Walking Through a Designed Minibinder for a Bacterial SUI1 Domain

The target is an SUI1 domain-containing protein from a Gammaproteobacteria bacterium, shown here possibly as a single domain of the full protein: MAVYSTEFGRLCPRCEKAIDSCQCSDANRSSGVQGPVYIRRESKGRGGKPVTLVSGLALETAALSTLAKKLRKRIGVGGSVVDGEILLQGDHRAAAQAYLSSAGFEVKISGG

The binder is a minibinder of 79 residues, and the starting design reads: SYEEEEIKEILYSILIILDEIDDILIDIYRYLKKLEKEGEGDSEEIRILIEIIKSMIFIVWELQDITYEMINEIEELNQ

Computed backbone of the complex, before any changes:
Amino acid sequence: MAVYSTEFGRLCPRCEKAIDSCQCSDANRSSGVQGPVYIRRESKGRGGKPVTLVSGLALETAALSTLAKKLRKRIGVGGSVVDGEILLQGDHRAAAQAYLSSAGFEVKISGG
Amino acid sequence: SYEEEEIKEILYSILIILDEIDDILIDIYRYLKKLEKEGEGDSEEIRILIEIIKSMIFIVWELQDITYEMINEIEELNQ
């Protein structure tokens, strides 16, 4: 189906809403181009207990969940996938970087 | 040993169950955050429910950590 609107210009090819009204988030988009993966640590909101966050993965939700499970198993920690990011209990930035680099991702430790 | 391998299989089965529970809790969390953002319902009740769900997620993460520690200890006993 051709995506077209005379009032709003281009429509989003996935949801067919005006580009300005599109609710597809960058985290939910599957792209053929994987950019850098960012790893950061956060401590707020958990009594100072750290969480490692991995962002920038251009993967579908199912593939992202699969990767998260492999990463958790490799490191041996609990965690979740929230809003396109992998969360790991504890500060595991080095181990996550090593695993993701070996899997072919360009990895950057952001912030610090 | 045979008994240790059976225990590890049980521990991995527990991890599968914990992953499923985590998925459910994350879905509930996201729904509650949506309601909070949109101003639907009683905002104080929604905020209380959000904190309860967050606490349950953290409990699941701790159980995952403990389960992985038990698996690792068994593997260290096996040469």

Every structure described here is a computed model, and every stated effect on binding comes from a calculated score for the interface, not from a laboratory measurement. Whether any of these designs really binds is unknown.

The site on the target combines a helix carrying S65, K69, R72 and K73, strands carrying V51, G79, S80, V81, V82, L87 and Q89, and loops carrying K44, G45, R46, G76, V77, G78 and D83. It is rich in positive charge, with a smaller nonpolar and glycine-lined area between the charged groups. The binder meets it with two helices. On binder helix 1, Y12 packed against target K73, D19 formed a salt bridge with R72, D22 hydrogen-bonded to S80, and I26 packed on S80 and V82. On binder helix 2, F58 lay against R46, W61 covered V51, G79, S80, L87 and Q89, E62 and D65 both hydrogen-bonded to Q89, Q64 and D65 reached the backbone of G79 and G78 respectively, and Y68 packed along R72, K73, G76 and V77.

1. The first candidate carried I16D/D23R, both on binder helix 1. Neither I16 nor D23 had a steady contact with the target. The pair is predicted to strengthen binding, so this candidate became the running best. D16 formed a salt bridge with target K69, while R23 still touched nothing steadily. The new pairing of opposite charges probably helped, although the two replacements were not separated.

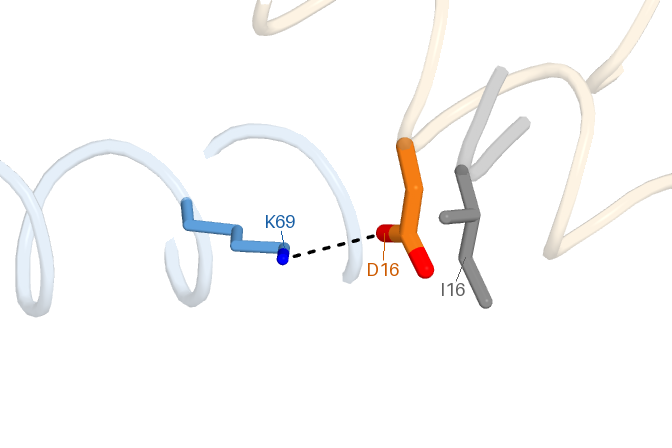
Close-up of I16D beside target K69, with the old side chain in gray, the new one in orange and the target's residues in blue. Here and below, any dashes link polar atoms that lie close in one sampled model; only those that persist from model to model count as bonds in the text.

2. The next candidate combined D19Y on helix 1 with E62K on helix 2. In the running best, D19 held a salt bridge with target R72, and E62 paired with K49 while hydrogen-bonding to Q89. The candidate ranked far lower, and the running best stayed. The model could no longer place the binder reliably, so there are no new contacts to read. A likely reason is charge: Y19 cannot pair with R72, and K62 would bring a positive group towards K49.

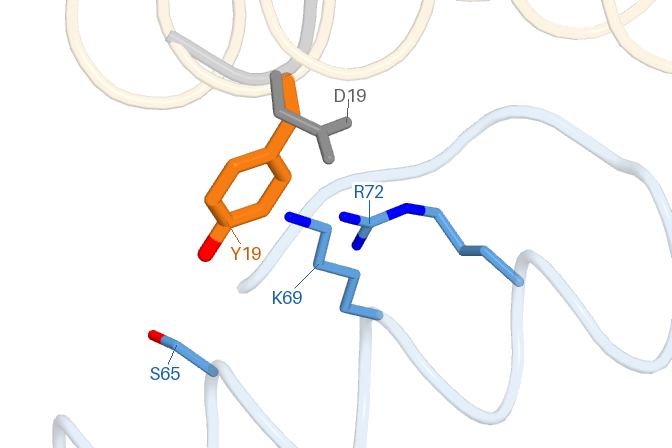
Close-up of D19Y, laid onto the earlier design's pose, with target S65, K69 and R72.

3. D22Q/I26Y/F58Q came next. D22 had hydrogen-bonded to target S80 and I26 had packed on S80 and V82, while F58, on the other helix, lay against K49. Together the replacements are expected to hurt binding badly, and none was kept. The binder's position became uncertain in the model. Q22 and Y26 are both larger than the residues they replaced, and may have fitted poorly around S80, but the group does not show which change did the damage.

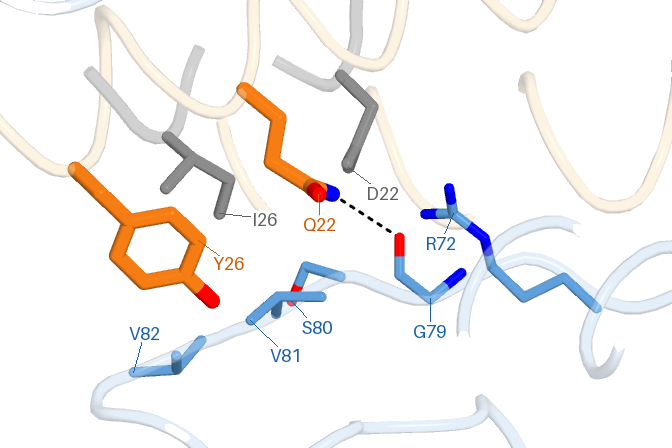
Close-up of D22Q and I26Y with target R72, G79, S80, V81 and V82.

4. F58E/D65E changed two residues on helix 2. F58 packed on target K49, and D65 hydrogen-bonded to Q89 and to the backbone of G78. The predicted effect is negative and large, so the running best was unchanged. Here the pose could still be read: E58 made only slight contact with R46, E65 packed on V77 without either of the old hydrogen bonds, and binder Y68 lost its packing on V77. The extra length of E65 may have cost those hydrogen bonds, since its charge was the same as before.

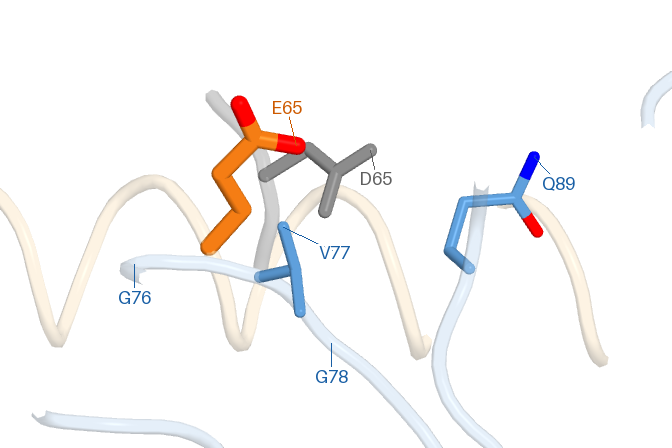
Close-up of D65E with target G76, V77, G78 and Q89.

5. This candidate held Y12L/D19Y/I57K. Y12 packed on target K73, D19 was paired with R72, and I57 on helix 2 only grazed S80. A large predicted loss followed, and the candidate was set aside. No dependable placement remained from which to read contacts. D19Y again removed the negative charge facing R72, which is a plausible contributor, though L12 and K57 changed at the same time.

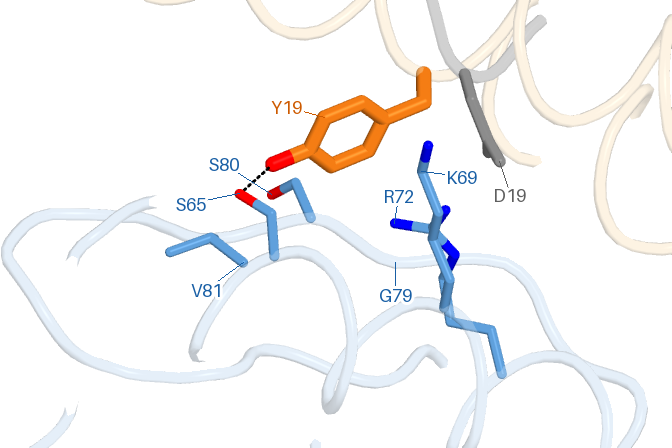
Close-up of D19Y with target S65, K69, R72, G79, S80 and V81.

6. D22E/Q64H/D65N were all fairly conservative in size. D22 hydrogen-bonded to target S80, Q64 packed on G78 and hydrogen-bonded to the backbone of G79, and D65 bonded to Q89 and to the backbone of G78. The candidate is predicted to weaken binding greatly, and the running best carried on. The model lost confidence in where the binder sat. The contacts do not explain which of these modest changes mattered most.

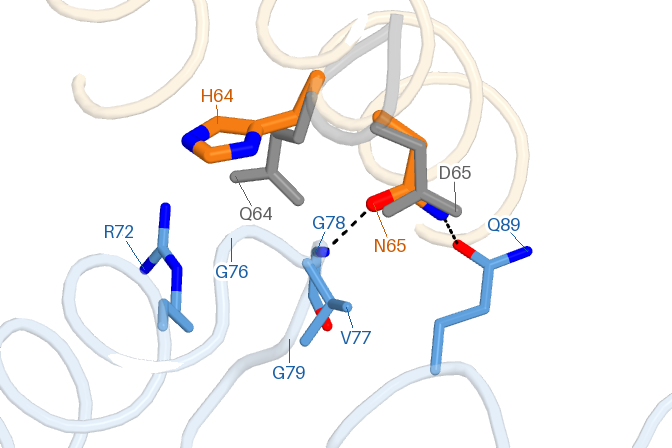
Close-up of D65N and Q64H with target R72, G76, V77, G78, G79 and Q89.

7. K34N/E62R/Q64H followed. K34, near the end of helix 1, had no steady target contact. E62 held its salt bridge with target K49 and its hydrogen bond to Q89, and Q64 contacted G78 and the backbone of G79. This candidate ranked far lower and was not carried forward. Its docking was too uncertain to give new contacts. R62 would set positive charge against K49, a likely source of repulsion, but H64 may have contributed as well.

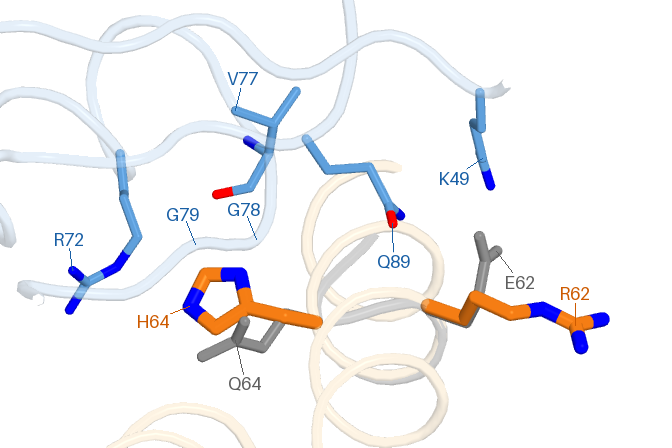
Close-up of Q64H and E62R, laid onto the earlier design's pose, with target K49, R72, V77, G78, G79 and Q89.

8. Next came I26D/F58L/D65Y. I26 packed on target S80 and V82, F58 on K49, and D65 hydrogen-bonded to Q89 and the backbone of G78. The replacements are expected to hurt severely, and the running best remained in place. Again no settled arrangement emerged. D26 would put a charge against nonpolar V82, which probably suits that spot poorly, though its share of the loss cannot be isolated.

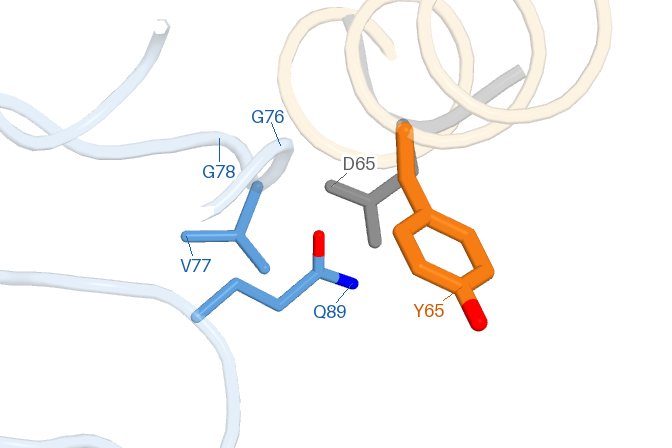
Close-up of D65Y with target G76, V77, G78 and Q89.

9. R30I/W61K/Y68K touched both helices. R30 held a salt bridge with target D83. W61 packed across V51, G79, S80, L87 and Q89, with hydrogen bonds to S80 and the backbone of G79, and Y68 packed on K73, G76 and V77. A large loss is predicted, so nothing was kept. The modelled binder had no well-defined seat on the target. Exchanging the broad aromatic W61 for a flexible, charged lysine likely removed much of the central packing.

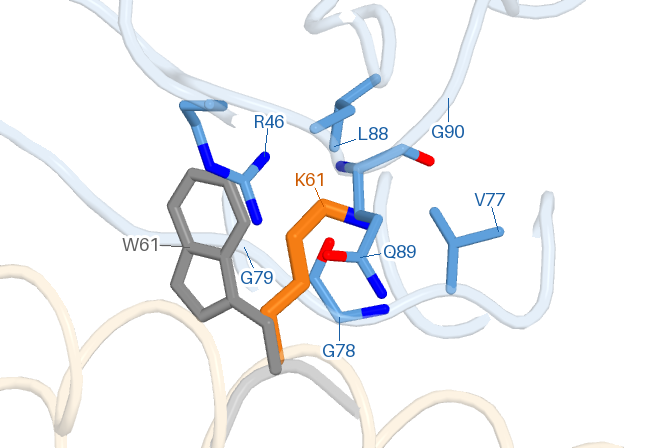
Close-up of W61K, laid onto the earlier design's pose, with target R46, V77, G78, G79, L88, Q89 and G90.

10. I26F/E62V/D65H formed the next candidate. I26 covered target S80 and V82, E62 paired with K49 and hydrogen-bonded to Q89, and D65 hydrogen-bonded to Q89 and the backbone of G78. The predicted effect is strongly negative, and the running best did not change. The interface could not be resolved with confidence. V62 has neither charge nor a polar group in its side chain, so it could not replace either contact of E62. That may be part of the cause.

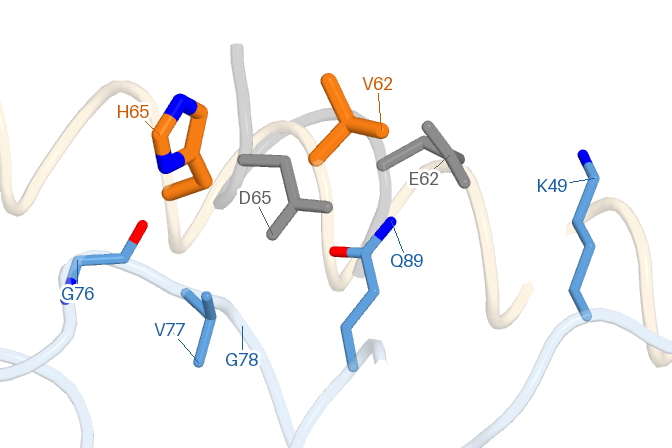
Close-up of D65H and E62V with target K49, G76, V77, G78 and Q89.

11. D22S/I57T was a smaller change. D22 hydrogen-bonded to and packed on target S80, while I57 only brushed the same residue. Even so, the candidate ranked far lower and was dropped. S22 made faint contact with G79 and S80, and T57 made none that was steady. Elsewhere, binder I26 lost its packing on S80, and W61 lost V51. The shorter S22 may simply reach less well than D22, loosening the neighboring contacts.

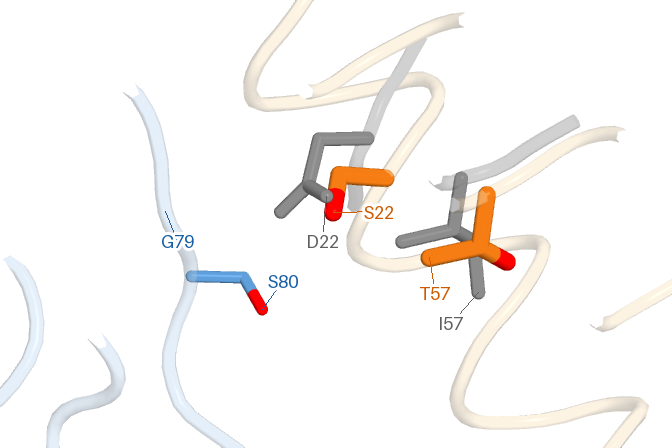
Close-up of D22S and I57T with target G79 and S80.

12. D19Q/D22L/F58D came after. D19 was paired with target R72, D22 hydrogen-bonded to S80, and F58 packed on K49. The combination is predicted to weaken binding by a wide margin, and the running best was retained. The model offered no reliable pose. Leucine's side chain cannot form the hydrogen bond that D22 made with S80, a probable factor alongside the lost charge at position 19.

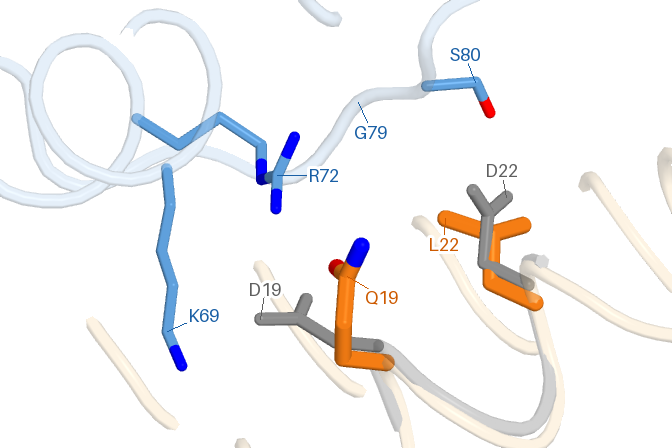
Close-up of D19Q and D22L, laid onto the earlier design's pose, with target K69, R72, G79 and S80.

13. D16L/R30Q/F58Y altered three contacts at once: the D16 salt bridge with target K69, the R30 salt bridge with D83, and the packing of F58 on K49. The predicted effect is close to neutral. With no improvement, the replacements were not carried forward. L16 lost steady contact, Q30 hydrogen-bonded to D83, and Y58 packed on K44. Keeping a polar group at 30 and an aromatic ring at 58 may have offset the loss at 16.

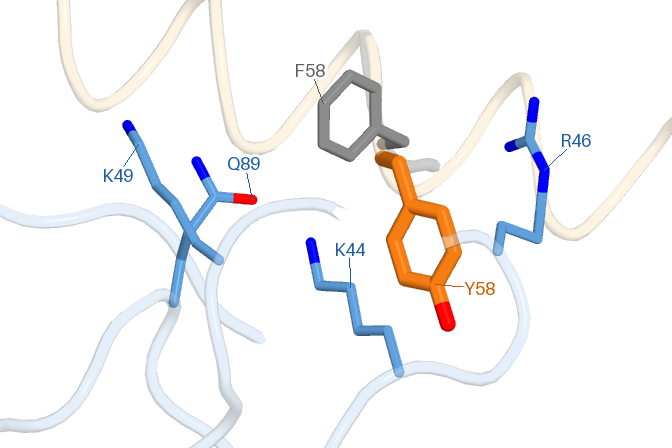
Close-up of F58Y with target K44, R46, K49 and Q89.

14. R23Q/E62R/Y68K followed. R23 had no steady target contact, E62 paired with target K49 and hydrogen-bonded to Q89, and Y68 packed on K73, G76 and V77. The candidate is expected to bind far less well, so the running best stood. Its placement was not trustworthy. R62 near K49 and K68 near K73 would both set like charges close together, which likely worked against binding.

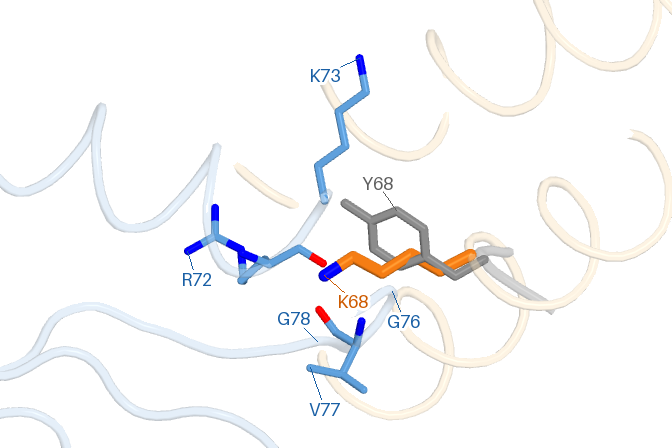
Close-up of Y68K, laid onto the earlier design's pose, with target R72, K73, G76, V77 and G78.

15. F58Y/W61Y/Y68S changed three aromatic residues of helix 2. F58 packed on target K49, W61 spanned V51, G79, S80, L87 and Q89 with its two hydrogen bonds, and Y68 lay along K73, G76 and V77. A severe predicted loss left the running best unchanged. The binder settled in a different pose: Y58 had no steady contact, Y61 only skimmed V82, and S68 packed on G78 and Q89 and hydrogen-bonded to the backbone of G79. The reduced aromatic surface at 61 and 68 probably failed to hold the original arrangement.

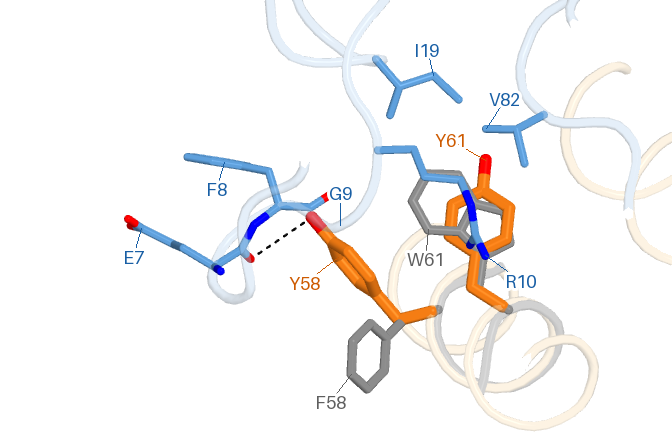
Close-up of W61Y and F58Y, with the old binder laid onto the new pose, and target E7, F8, G9, R10, I19 and V82.

16. D22H/K34T/Y68I was next. D22 hydrogen-bonded to target S80, K34 had no steady contact, and Y68 packed on K73, G76 and V77. This candidate ranked far lower, and its replacements were discarded. Confidence in the complex was lost. I68 is nonpolar but lacks an aromatic ring, so it may cover the K73 and V77 region less fully, although H22 could also have contributed.

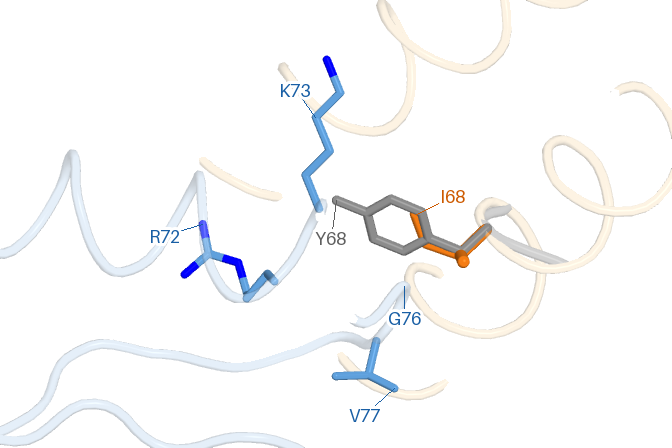
Close-up of Y68I, laid onto the earlier design's pose, with target R72, K73, G76 and V77.

17. V60T/Q64W/E73I involved only one residue at the interface: Q64, which packed on target G78 and hydrogen-bonded to the backbone of G79. V60 and E73 had no steady contact. Predicted binding stayed about level, and the running best was kept. W64 packed broadly over R72, K73, G76, V77 and G78, and binder D65 gained packing on V77. However, D16 lost its salt bridge with K69, and Y68 lost V77. The larger aromatic surface may have been balanced by those losses.

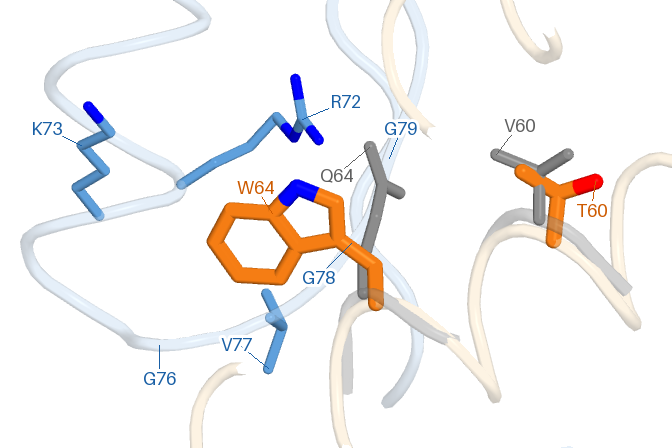
Close-up of Q64W and V60T with target R72, K73, G76, V77, G78 and G79.

18. Y31F/K33R/I59D replaced three residues that had no steady target contact, the first two on helix 1 and the last on helix 2. A gain is predicted, and all three replacements entered the running best. D59 formed a salt bridge with target R46. The backbone of binder S55 also hydrogen-bonded to R46, and F58 packed on G45, while E62 gave up its salt bridge with K49. F31 and R33 still made no steady contact. The added negative charge facing R46 is the likeliest reason, though it was not tested alone.

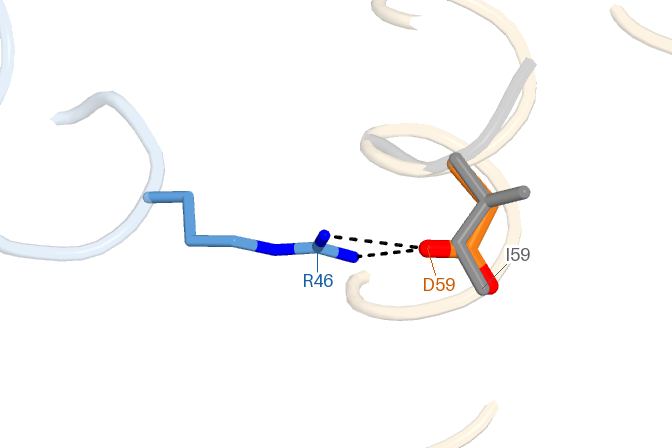
Close-up of I59D with target R46.

19. The last candidate made I26V/E62D/Q64M on top of that new running best. I26 packed on target S80 and V82, E62 hydrogen-bonded to Q89, and Q64 packed on G78 and hydrogen-bonded to the backbone of G79. The set ranks higher, and it was carried forward. V26 kept V82 but not S80. D62 kept Q89 and added a salt bridge with R46, and M64 kept G78 without the old hydrogen bond. Binder D65 gained packing on V77, and the backbone of F58, instead of S55, hydrogen-bonded to R46. R23 came near K69, an unhelpful meeting of like charges. The new D62 salt bridge plausibly outweighed these costs.

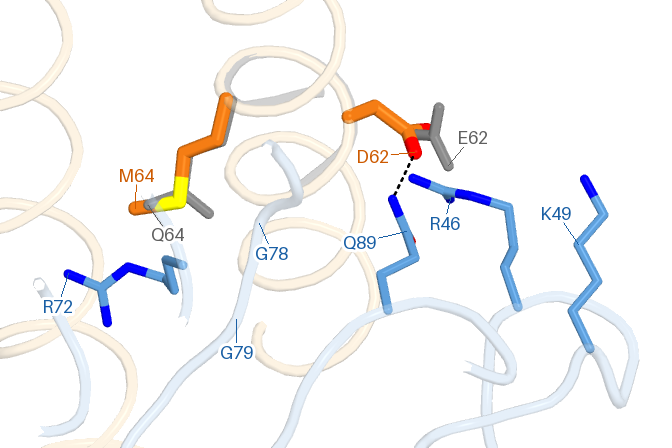
Close-up of Q64M and E62D with target R46, K49, R72, G78, G79 and Q89.

This last candidate is the overall best, with a large predicted gain over the starting design and a confidently modelled interface. It differs from the start by I16D, D23R, I26V, Y31F, K33R, I59D, E62D and Q64M, and its sequence is: SYEEEEIKEILYSILDILDEIDRILVDIYRFLRKLEKEGEGDSEEIRILIEIIKSMIFDVWDLMDITYEMINEIEELNQ

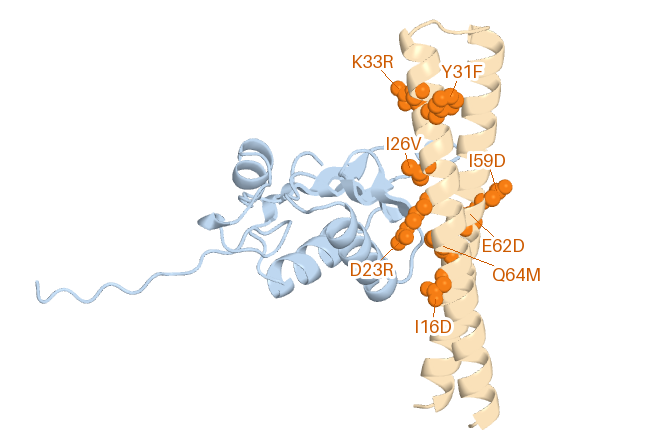
The whole final complex, with the target in pale blue, the binder in pale orange and the side chains that differ from the start as orange spheres.

What this target wants from a binder, as far as the predictions go, is negative charge around its basic rim and a well-fitted aromatic and polar center. At binder position 19, they favor aspartate, which in the final model pairs with target K69 and R72; tyrosine and glutamine appeared only in candidates that fell far. D59 and D62 both face R46. An acidic residue suits position 62, where lysine, arginine and valine all came with large losses. D16 can pair with K69, but looks less essential, since a candidate without it held level.

In the center, W61 is the broadest contact, and neither lysine nor tyrosine kept its packing. Y68 belongs beside K73, G76 and V77; lysine, serine and isoleucine there all accompanied large losses. D22 suits S80, and D65 suits Q89 and the backbone of G78. Every replacement at these two positions, including close relatives, came with a steep predicted drop, always alongside other changes.

Some positions look more forgiving. Position 26 favors a compact nonpolar residue, isoleucine or valine, against V82. Position 64 accepted glutamine, methionine or tryptophan, while histidine appeared only in failing groups. F58 is a sound choice, with tyrosine tolerated in one combination but not another. At position 30, arginine or glutamine can engage D83.

The predictions therefore favor keeping W61, Y68, D19, D22 and D65, placing acids opposite R46, and avoiding positive charge near K49 and K73 or a charged side chain against V82. Because most replacements came in groups, these are well-supported leanings, not proven rules for single residues.